User: The target is an HTH hxlR-type domain-containing protein from Actinomycetes: MRRERAAADAAVMPSRPPAVRCQLFWDAFEVKGWGILESTAAILGCMLPFGIGPHSCPTRVVLDHVMSRWGVLVLLALSEGTLRWGELRREVDGISEKMLASTLRTLEADGIVVRTSYPEVPPRVEYSLSPLGEELMQRMLPLVGWVAEHAEGIVEQQA

The starting nanobody is: EVQLVESGGGLVRAGGSLRLSCAASLRGLEYAIRGAGWFRQDPGKEREFVAAIGWRRGTTSYPDSVKGRFTISKDNARNAVYLQMNNLKPEDTAVYYCAVAFIFSSEPEKYPYWGQGTQVTVSS

A model of the two together, with the target as the first chain:
Amino acid sequence: MRRERAAADAAVMPSRPPAVRCQLFWDAFEVKGWGILESTAAILGCMLPFGIGPHSCPTRVVLDHVMSRWGVLVLLALSEGTLRWGELRREVDGISEKMLASTLRTLEADGIVVRTSYPEVPPRVEYSLSPLGEELMQRMLPLVGWVAEHAEGIVEQQA
Amino acid sequence: EVQLVESGGGLVRAGGSLRLSCAASLRGLEYAIRGAGWFRQDPGKEREFVAAIGWRRGTTSYPDSVKGRFTISKDNARNAVYLQMNNLKPEDTAVYYCAVAFIFSSEPEKYPYWGQGTQVTVSS
């Protein structure tokens, strides 16, 4: 099979910002110049990763959920498979029942965690990663691994 | 870079046993890996799931075709994964691959890192 160079060839030149949300910044800068940029700072914040901008920005909202203190730990626990409530609470050291319930509800509403209830006596409830959650953790786990590798050194420098 | 090296393959008579070993060099991914597995493949066929183990909790999974005969285990201190194969049958003949992944799974497409494979041949 002949190797295709389509992506490299097509991306040879830089272009205007690709994201649709960047369009407002681009249009404002072209029309009004520097002065308008001060009033559009909230719009620009939504265009940057890691939630630089308004608190309601969808990117920031999702990051707040999955990168939260308890969200990260719950997702890490579920990366090795399905768990019941009690197993999750034991795996996430120090989490209260209230925080676990809130964290799971949020991640379930995001479509990242799946809650499955089985009609037994007593009822059995299990939690797992959705396909979207699995995609997320394939990207987050390398980052968490890097942090775990360097964490002692980083913390000691700040002591 | 991740490197996986399988060993322990070979020729054995039906009913015999083999133990496969997989030495892993995870190079900064030691804390990111959550699953390890063994897969096997005959020429011209898709890879078949054989065993998986959760990296931290040690949860295991097997298909019915090997359950009760094969046991996966790990040694986290050595970054090693093992497959004990007992009561081997001619249909177990295949190239066996070690693999690791960021999530626990029986699906080969979830594994980004693979070894080169080791041949297991079971004769009558």
């Amino acid at each position: 099979m002949r190797r295709e160079r389509a992506a490299a060839d097509a991306a040879v030149m830089p272009s205007r910002p690709p994201a649709v949300r960047c369009q407002l910044f681009w249009d404002a800068f072209e029309v009004k110049g520097w002065g308008i940029l001060e009033s559009t700072a909230a719009i620009l914040g939504c265009m940057l990763p890691f939630g630089i901008g308004p608190h309601s920005c969808p990117t920031r909202v999702v990051l707040d959920h999955v990168m939260s203190r308890w969200g990260v730990l719950v997702l890490l626990a579920l990366s090795e498979g399905t768990l019941r409530w009690g197993e999750l609470r034991r795996e996430v050291d120090g989490i209260s029942e209230k925080m676990l319930a809130s964290t799971l509800r949020t991640l379930e509403a995001d479509g990242i965690v799946v809650r499955t209830s089985y009609p037994e006596v007593p009822p059995r409830v299990e939690y797992s990663l959705s396909p979207l959650g699995e995609e997320l953790m394939q990207r987050m786990l390398p980052l968490v691994g890097w942090v775990a590798e360097h964490a002692e050194g980083i913390v000691e420098q700040q002591a | 870079e991740v490197q996986l090296v399988e060993s322990g393959g070979g020729l054995v008579r039906a009913g015999g046993s083999l133990r496969l070993s997989c030495a892993a060099s995870l190079r900064g991914l030691e804390y990111a890996i959550r699953g390890a597995g063994w897969f096997r493949q005959d020429p011209g066929k898709e890879r078949e799931f054989v065993a998986a183990i959760g990296w931290r909790r040690g949860t295991t999974s097997y298909p019915d075709s090997v359950k009760g005969r094969f046991t996966i285990s790990k040694d986290n201190a050595r970054n090693a994964v093992y497959l004990q194969m007992n009561n081997l049958k001619p249909e177990d003949t295949a190239v066996y691959y070690c693999a690791v992944a960021f999530i626990f799974s029986s699906e080969p497409e979830k594994y980004p890192y693979w070894g080169q494979g080791t041949q297991v041949t079971v004769s009558s």

Where do they meet?

Expert: On a mostly helical surface of the target. Numbering each chain sequentially, the nanobody's CDR1 reaches target L141 and A148, CDR2 faces the acidic E80 and E91, and CDR3 runs from S79 to E134 and P142. All structures and outcomes here are computed predictions, with no binding measured.

User: Taking that nanobody as the reference, what does R57→Y/G58→S/I103→F do?

Expert: The variant ranks worse, with no reliable pose. In the reference, CDR2's R57 forms a salt bridge with target E91, G58 grazes E80, and CDR3's I103 rests against E134. Losing the positive charge may matter, but the swaps cannot be separated.

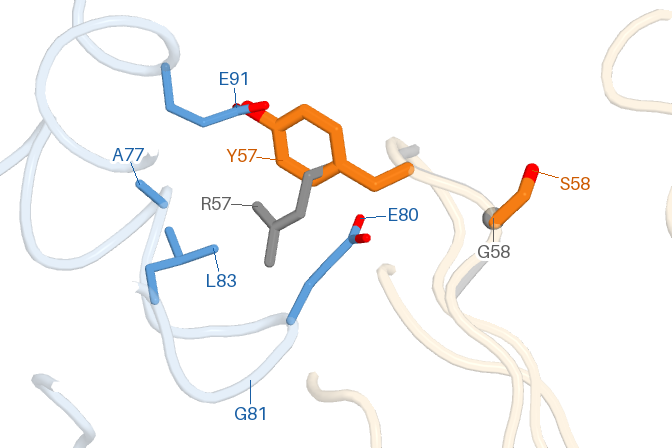
R57→Y/G58→S near target A77, E80 and E91, with the variant laid onto the earlier pose, old side chains gray, new ones orange and target residues blue. Here and below, any dashes link polar atoms that lie close in one sampled model; the description keeps to bonds found in a majority of the models.

User: What about F102→W/S106→T in CDR3?

Expert: The modelled interface improves, and this becomes the reference. W102 keeps the phenylalanine's contacts with target L141 and P142 but leaves Q138, while binder I103 gains M137 and Q138. The binder's W55 also adds a backbone hydrogen bond to E80. A broader ring plausibly suits the nonpolar L141 and P142, though T106, which makes no lasting contact, could contribute.

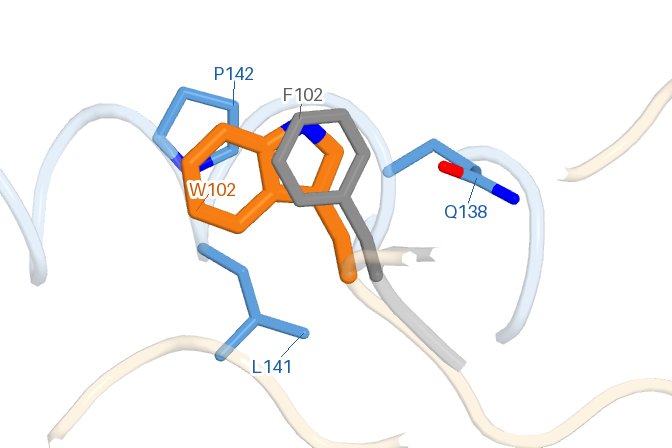
F102→W beside target Q138, L141 and P142.

User: And R34→N/K110→H?

Expert: Predicted affinity is lower. CDR1's R34 hydrogen-bonds to the target's L76 backbone and lies against S79, E80 and L141, whereas asparagine keeps only S79. In CDR3, histidine loses the salt bridge from K110 to target E134. Both replacements are shorter and largely neutral, probably a drawback on this acidic surface.

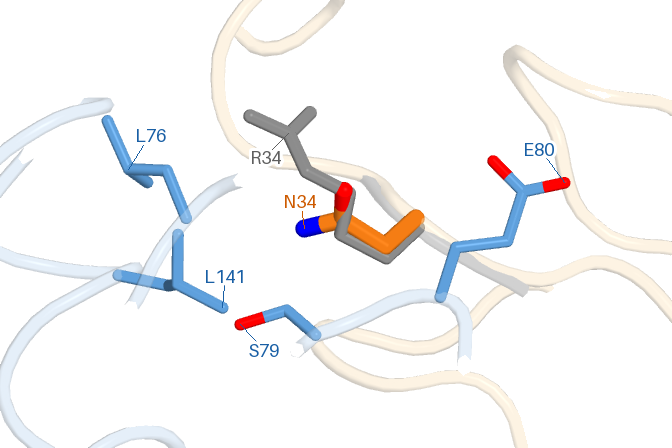
R34→N with target L76, S79, E80 and L141.

User: How does Y31→F/A36→F/Y111→F fare?

Expert: It ranks better, so all three swaps carry forward. CDR1's Y31 touches target A148, and F31 extends to L76 and V144 as well. Dropping the hydroxyl may help the ring settle among nonpolar side chains. Binder positions 36 and 111 stay off the target, although indirect effects remain possible.

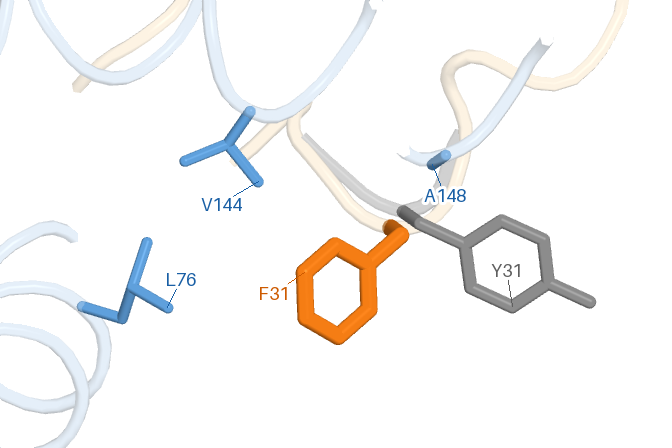
Y31→F near target L76, V144 and A148.

User: What happens with F31→W/G54→K?

Expert: Predicted binding is sharply reduced, and the complex has no dependable arrangement. Tryptophan may be too large for F31's place by target L76, V144 and A148. Alternatively, lysine may crowd CDR2 where G54 skims target E80.

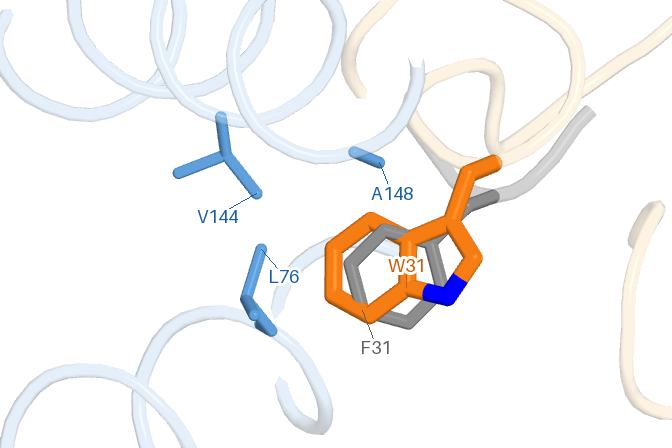
F31→W alongside target L76, V144 and A148.

User: And G28→A alone?

Expert: This swap is predicted to boost binding and joins the reference. The CDR1 glycine hardly reaches target A148, but alanine sits against both A148 and E149. Binder R27 gains a salt bridge to E149, while F31 lets go of V144. The methyl group may both fill a gap and steady the loop.

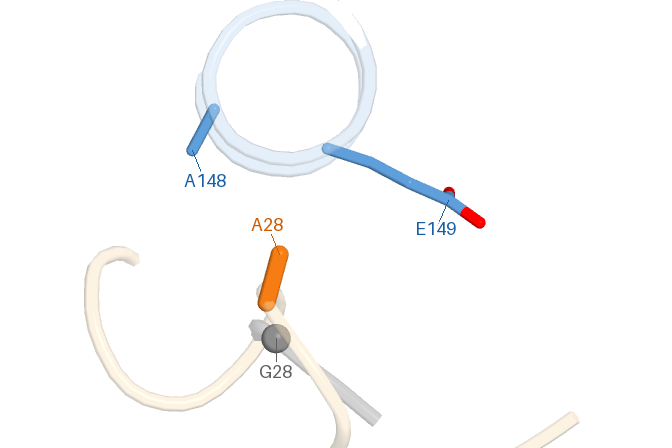
G28→A next to target A148 and E149.

User: What comes of F31→L/R57→Y/I103→V?

Expert: The modelled interface deteriorates badly. Y57 retains hydrogen bonds to target A77 and E80 and contact with L83, but cannot form arginine's salt bridge to E91. L31 still meets A148, the shorter V103 loses E134, and binder R27's bridge to E149 disappears. Weaker charge pairing is a likely contributor.

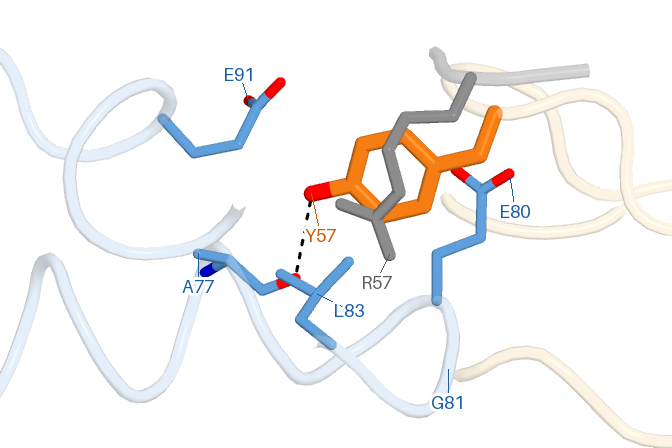
R57→Y among target A77, E80, L83 and E91.

User: What does G54→F do by itself?

Expert: It ranks far worse, and no trustworthy pose emerges. G54 only brushes target E80, so there is little contact to lose. More likely, a ring has no room here, or CDR2 needs a backbone shape that glycine adopts easily.

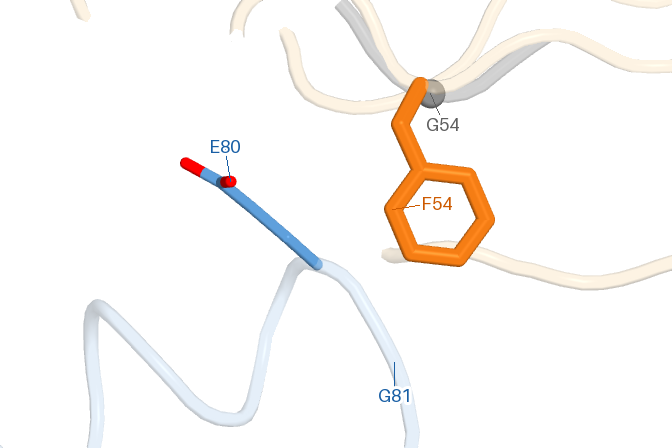
G54→F near target E80 and G81.

User: How about R34→G/W55→L?

Expert: Predicted affinity falls. Glycine gives up R34's hydrogen bond to target L76 and its contact with S79, while L55 loses W55's backbone hydrogen bond to E80. Binder G58 and T59 gain backbone bonds to E80, a rearrangement that apparently does not compensate.

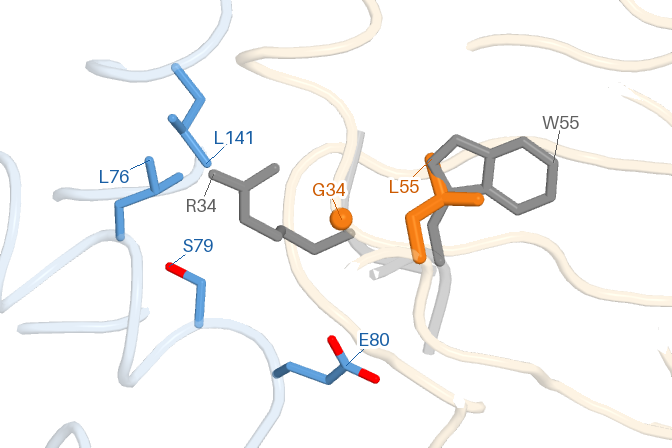
R34→G/W55→L with target L76, S79, E80 and L141.

User: And A32→D/R56→P/I103→T?

Expert: These are predicted to diminish binding greatly, leaving the pose uncertain. Aspartate puts a charge where CDR1's A32 meets target L141 and V144. Proline removes the CDR2 arginine that pairs with E91 and constrains the backbone. Threonine brings polarity where I103 lies on E134, M137 and Q138. Any of these could be responsible.

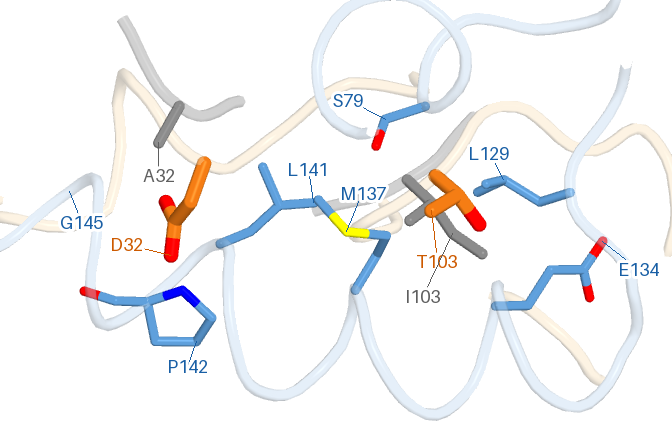
I103→T/A32→D near target E134, M137 and L141.

User: What is the result of F31→M/G54→P/I103→Y?

Expert: The variant ranks much worse, with no convincing placement on the target. It removes F31's ring from target A148 and adds bulk where I103 meets M137. Since phenylalanine alone at binder position 54 is so disruptive, replacing that glycine with rigid proline is a reasonable suspect.

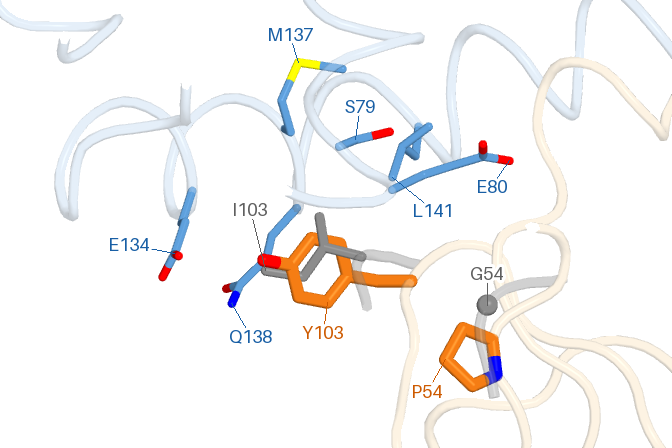
I103→Y/G54→P near target E80, E134, M137 and Q138.

User: What about A32→G/R34→G/W55→L?

Expert: Predicted binding is improved, making this the new reference. Neither glycine holds the target, so A32's contacts with L141 and V144 go, as does R34's bond to L76. Instead, binder I33 meets L141, and R27 and F31 lie against E149, while A28 leaves A148 and E149. L55 keeps the backbone bond to E80.

Because R34→G/W55→L alone ranks worse, A32→G makes the difference in this combination, perhaps by freeing CDR1 to reseat itself.

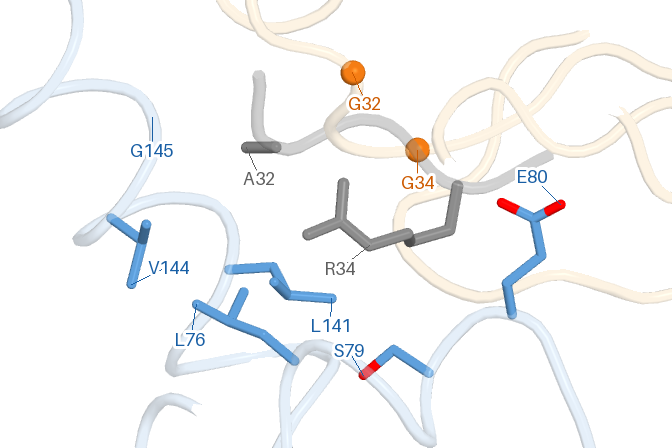
R34→G/A32→G beside target L76, S79, L141 and V144.

User: How does R57→I/I103→F compare?

Expert: Predicted affinity is far lower, and the pose is unresolved. Isoleucine can supply neither R57's salt bridge to target E91 nor a side-chain hydrogen bond to A77. Phenylalanine may also fit poorly in I103's place by M137, so the cause is ambiguous.

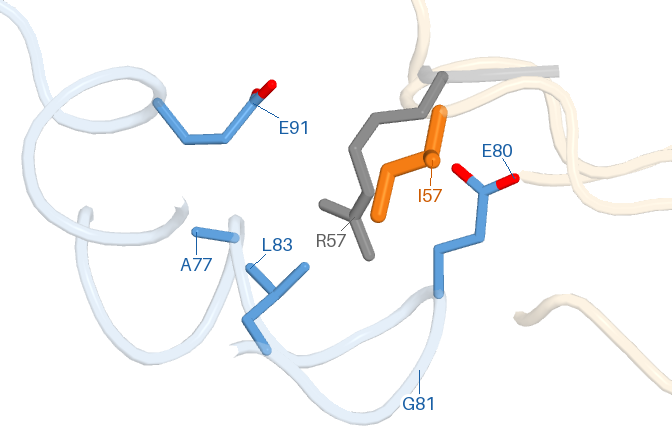
R57→I with target A77, E80, L83 and E91.

User: And A28→G/R56→F/W102→F?

Expert: The modelled interface deteriorates severely. F56 keeps the backbone bond to target E80 and touches L76, but loses arginine's salt bridge and hydrogen bond to E91. G28 leaves target G145, and F102 shifts from L141 and P142 to Q138. With all three loops affected, no single swap can take the blame.

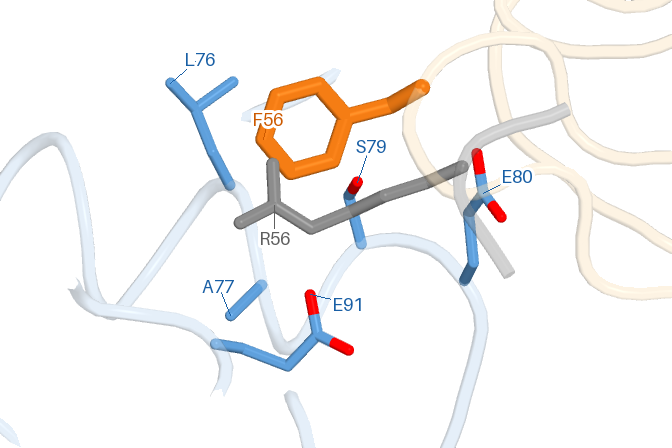
R56→F near target L76, A77, E80 and E91.

User: What does A28→G/F31→Y/W102→F give?

Expert: It ranks far worse. F102 stays on target L141 and P142, but G28 loses G145, and Y31 trades E149 for G145 while keeping A148. Binder I33 comes away from L141 and V144, and R27 from E149, suggesting that CDR1 slips.

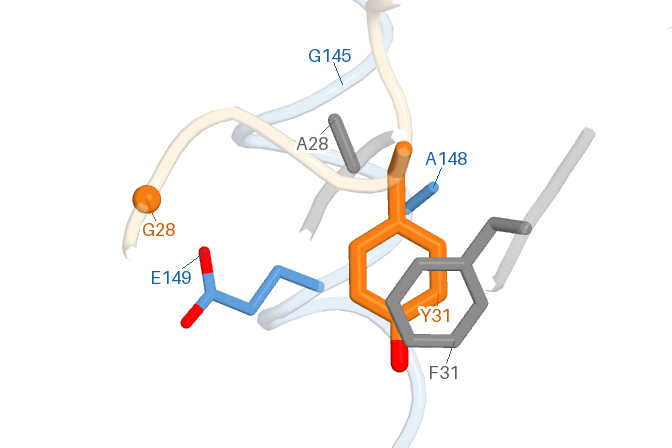
F31→Y/A28→G by target G145, A148 and E149, with the old binder laid onto the new pose.

User: And just F31→Y/W102→F?

Expert: Predicted binding is reduced, though less steeply. Y31 still touches target A148 and E149, and F102 still touches L141 and P142, so the contacts do not explain the decline. The preceding variant differs only by A28→G, which supports keeping that alanine.

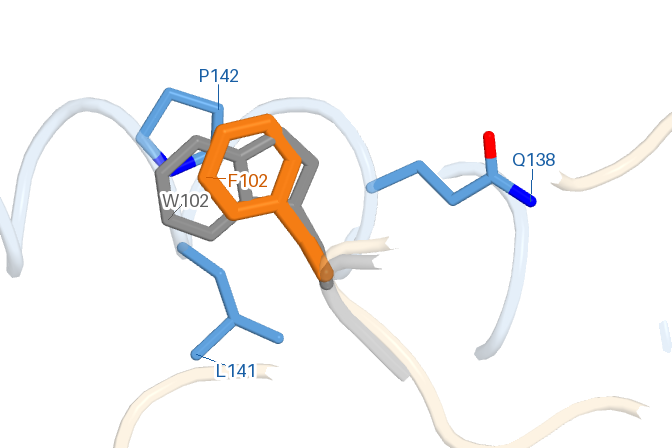
W102→F beside target Q138, L141 and P142.

User: What happens with R56→G/I103→S/F104→R?

Expert: The swaps are predicted to diminish binding strongly. G56 loses the hold on target E91. S103 hydrogen-bonds to Q138 and touches S79 but abandons E134 and M137. In CDR3, R104 bonds to the target's E80 backbone, yet F104's backbone pairing with S79 is gone. The new polar contacts seem a poor exchange.

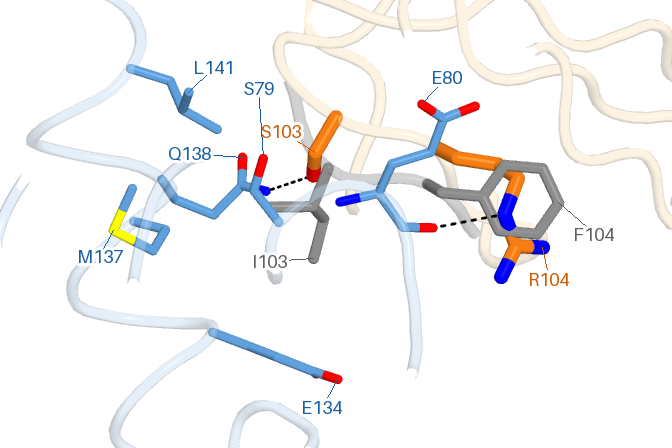
I103→S/F104→R with target S79, E80, E134, M137 and Q138.

User: And W102→S?

Expert: Predicted affinity drops steeply. Serine hydrogen-bonds to the backbone of target M137 and Q138 and still touches L141, but loses P142. CDR1 shifts too, with I33 leaving L141 and F31 leaving E149. Hydrogen bonds apparently cannot replace a broad ring on this nonpolar patch.

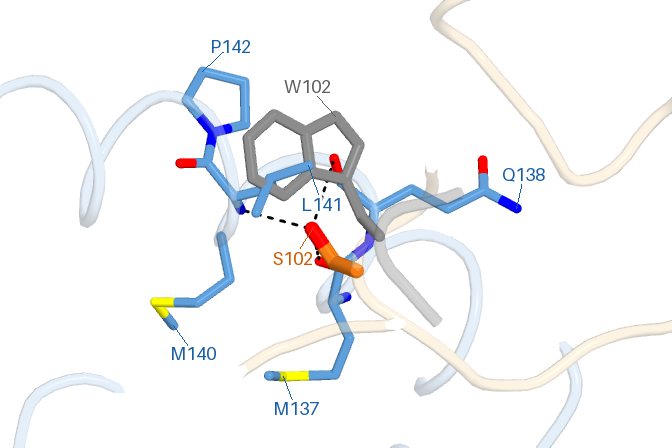
W102→S among target M137, Q138, L141 and P142.

User: Which design comes out best overall?

Expert: The one carrying G28→A/Y31→F/A32→G/R34→G/A36→F/W55→L/F102→W/S106→T/Y111→F. It ranks far better than the start, with moderate confidence in its predicted interface.

Its sequence is: EVQLVESGGGLVRAGGSLRLSCAASLRALEFGIGGFGWFRQDPGKEREFVAAIGLRRGTTSYPDSVKGRFTISKDNARNAVYLQMNNLKPEDTAVYYCAVAWIFSTEPEKFPYWGQGTQVTVSS

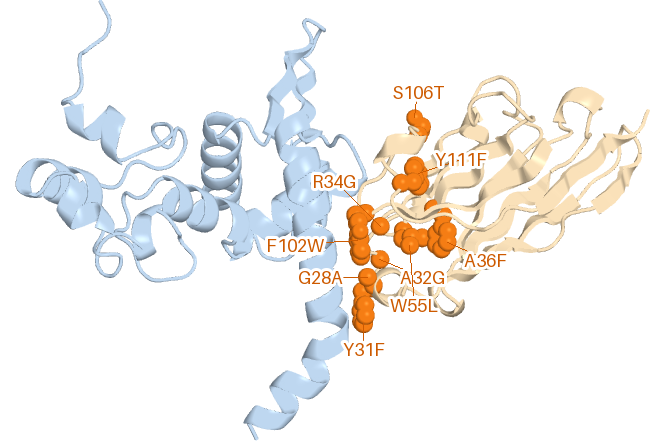
The whole final complex, with the target pale blue, the binder pale orange and side chains that differ from the start as orange spheres.

User: So what does this target want from a binder?

Expert: The predictions favor positive charge at target E91, supplied by binder R56 and R57, and at E134, supplied by K110. Every variant replacing one of these ranks worse, though always alongside other swaps. Target E80 takes backbone hydrogen bonds from binder positions 55 to 59, and S79 pairs with the backbone of F104.

Along the helix from M137 to E149, the predictions favor nonpolar side chains: I103 at M137, a large W102 on L141 and P142, I33 on L141 and V144, a small A28 at G145, and F31 at A148. Glycine is preferred at binder position 54, and at 32 when combined with G34 and L55.

The changes to avoid are bulk at 54, a small polar residue at 102, glycine at 28 and, less certainly, replacing I103 or removing the charges that meet the target's glutamates.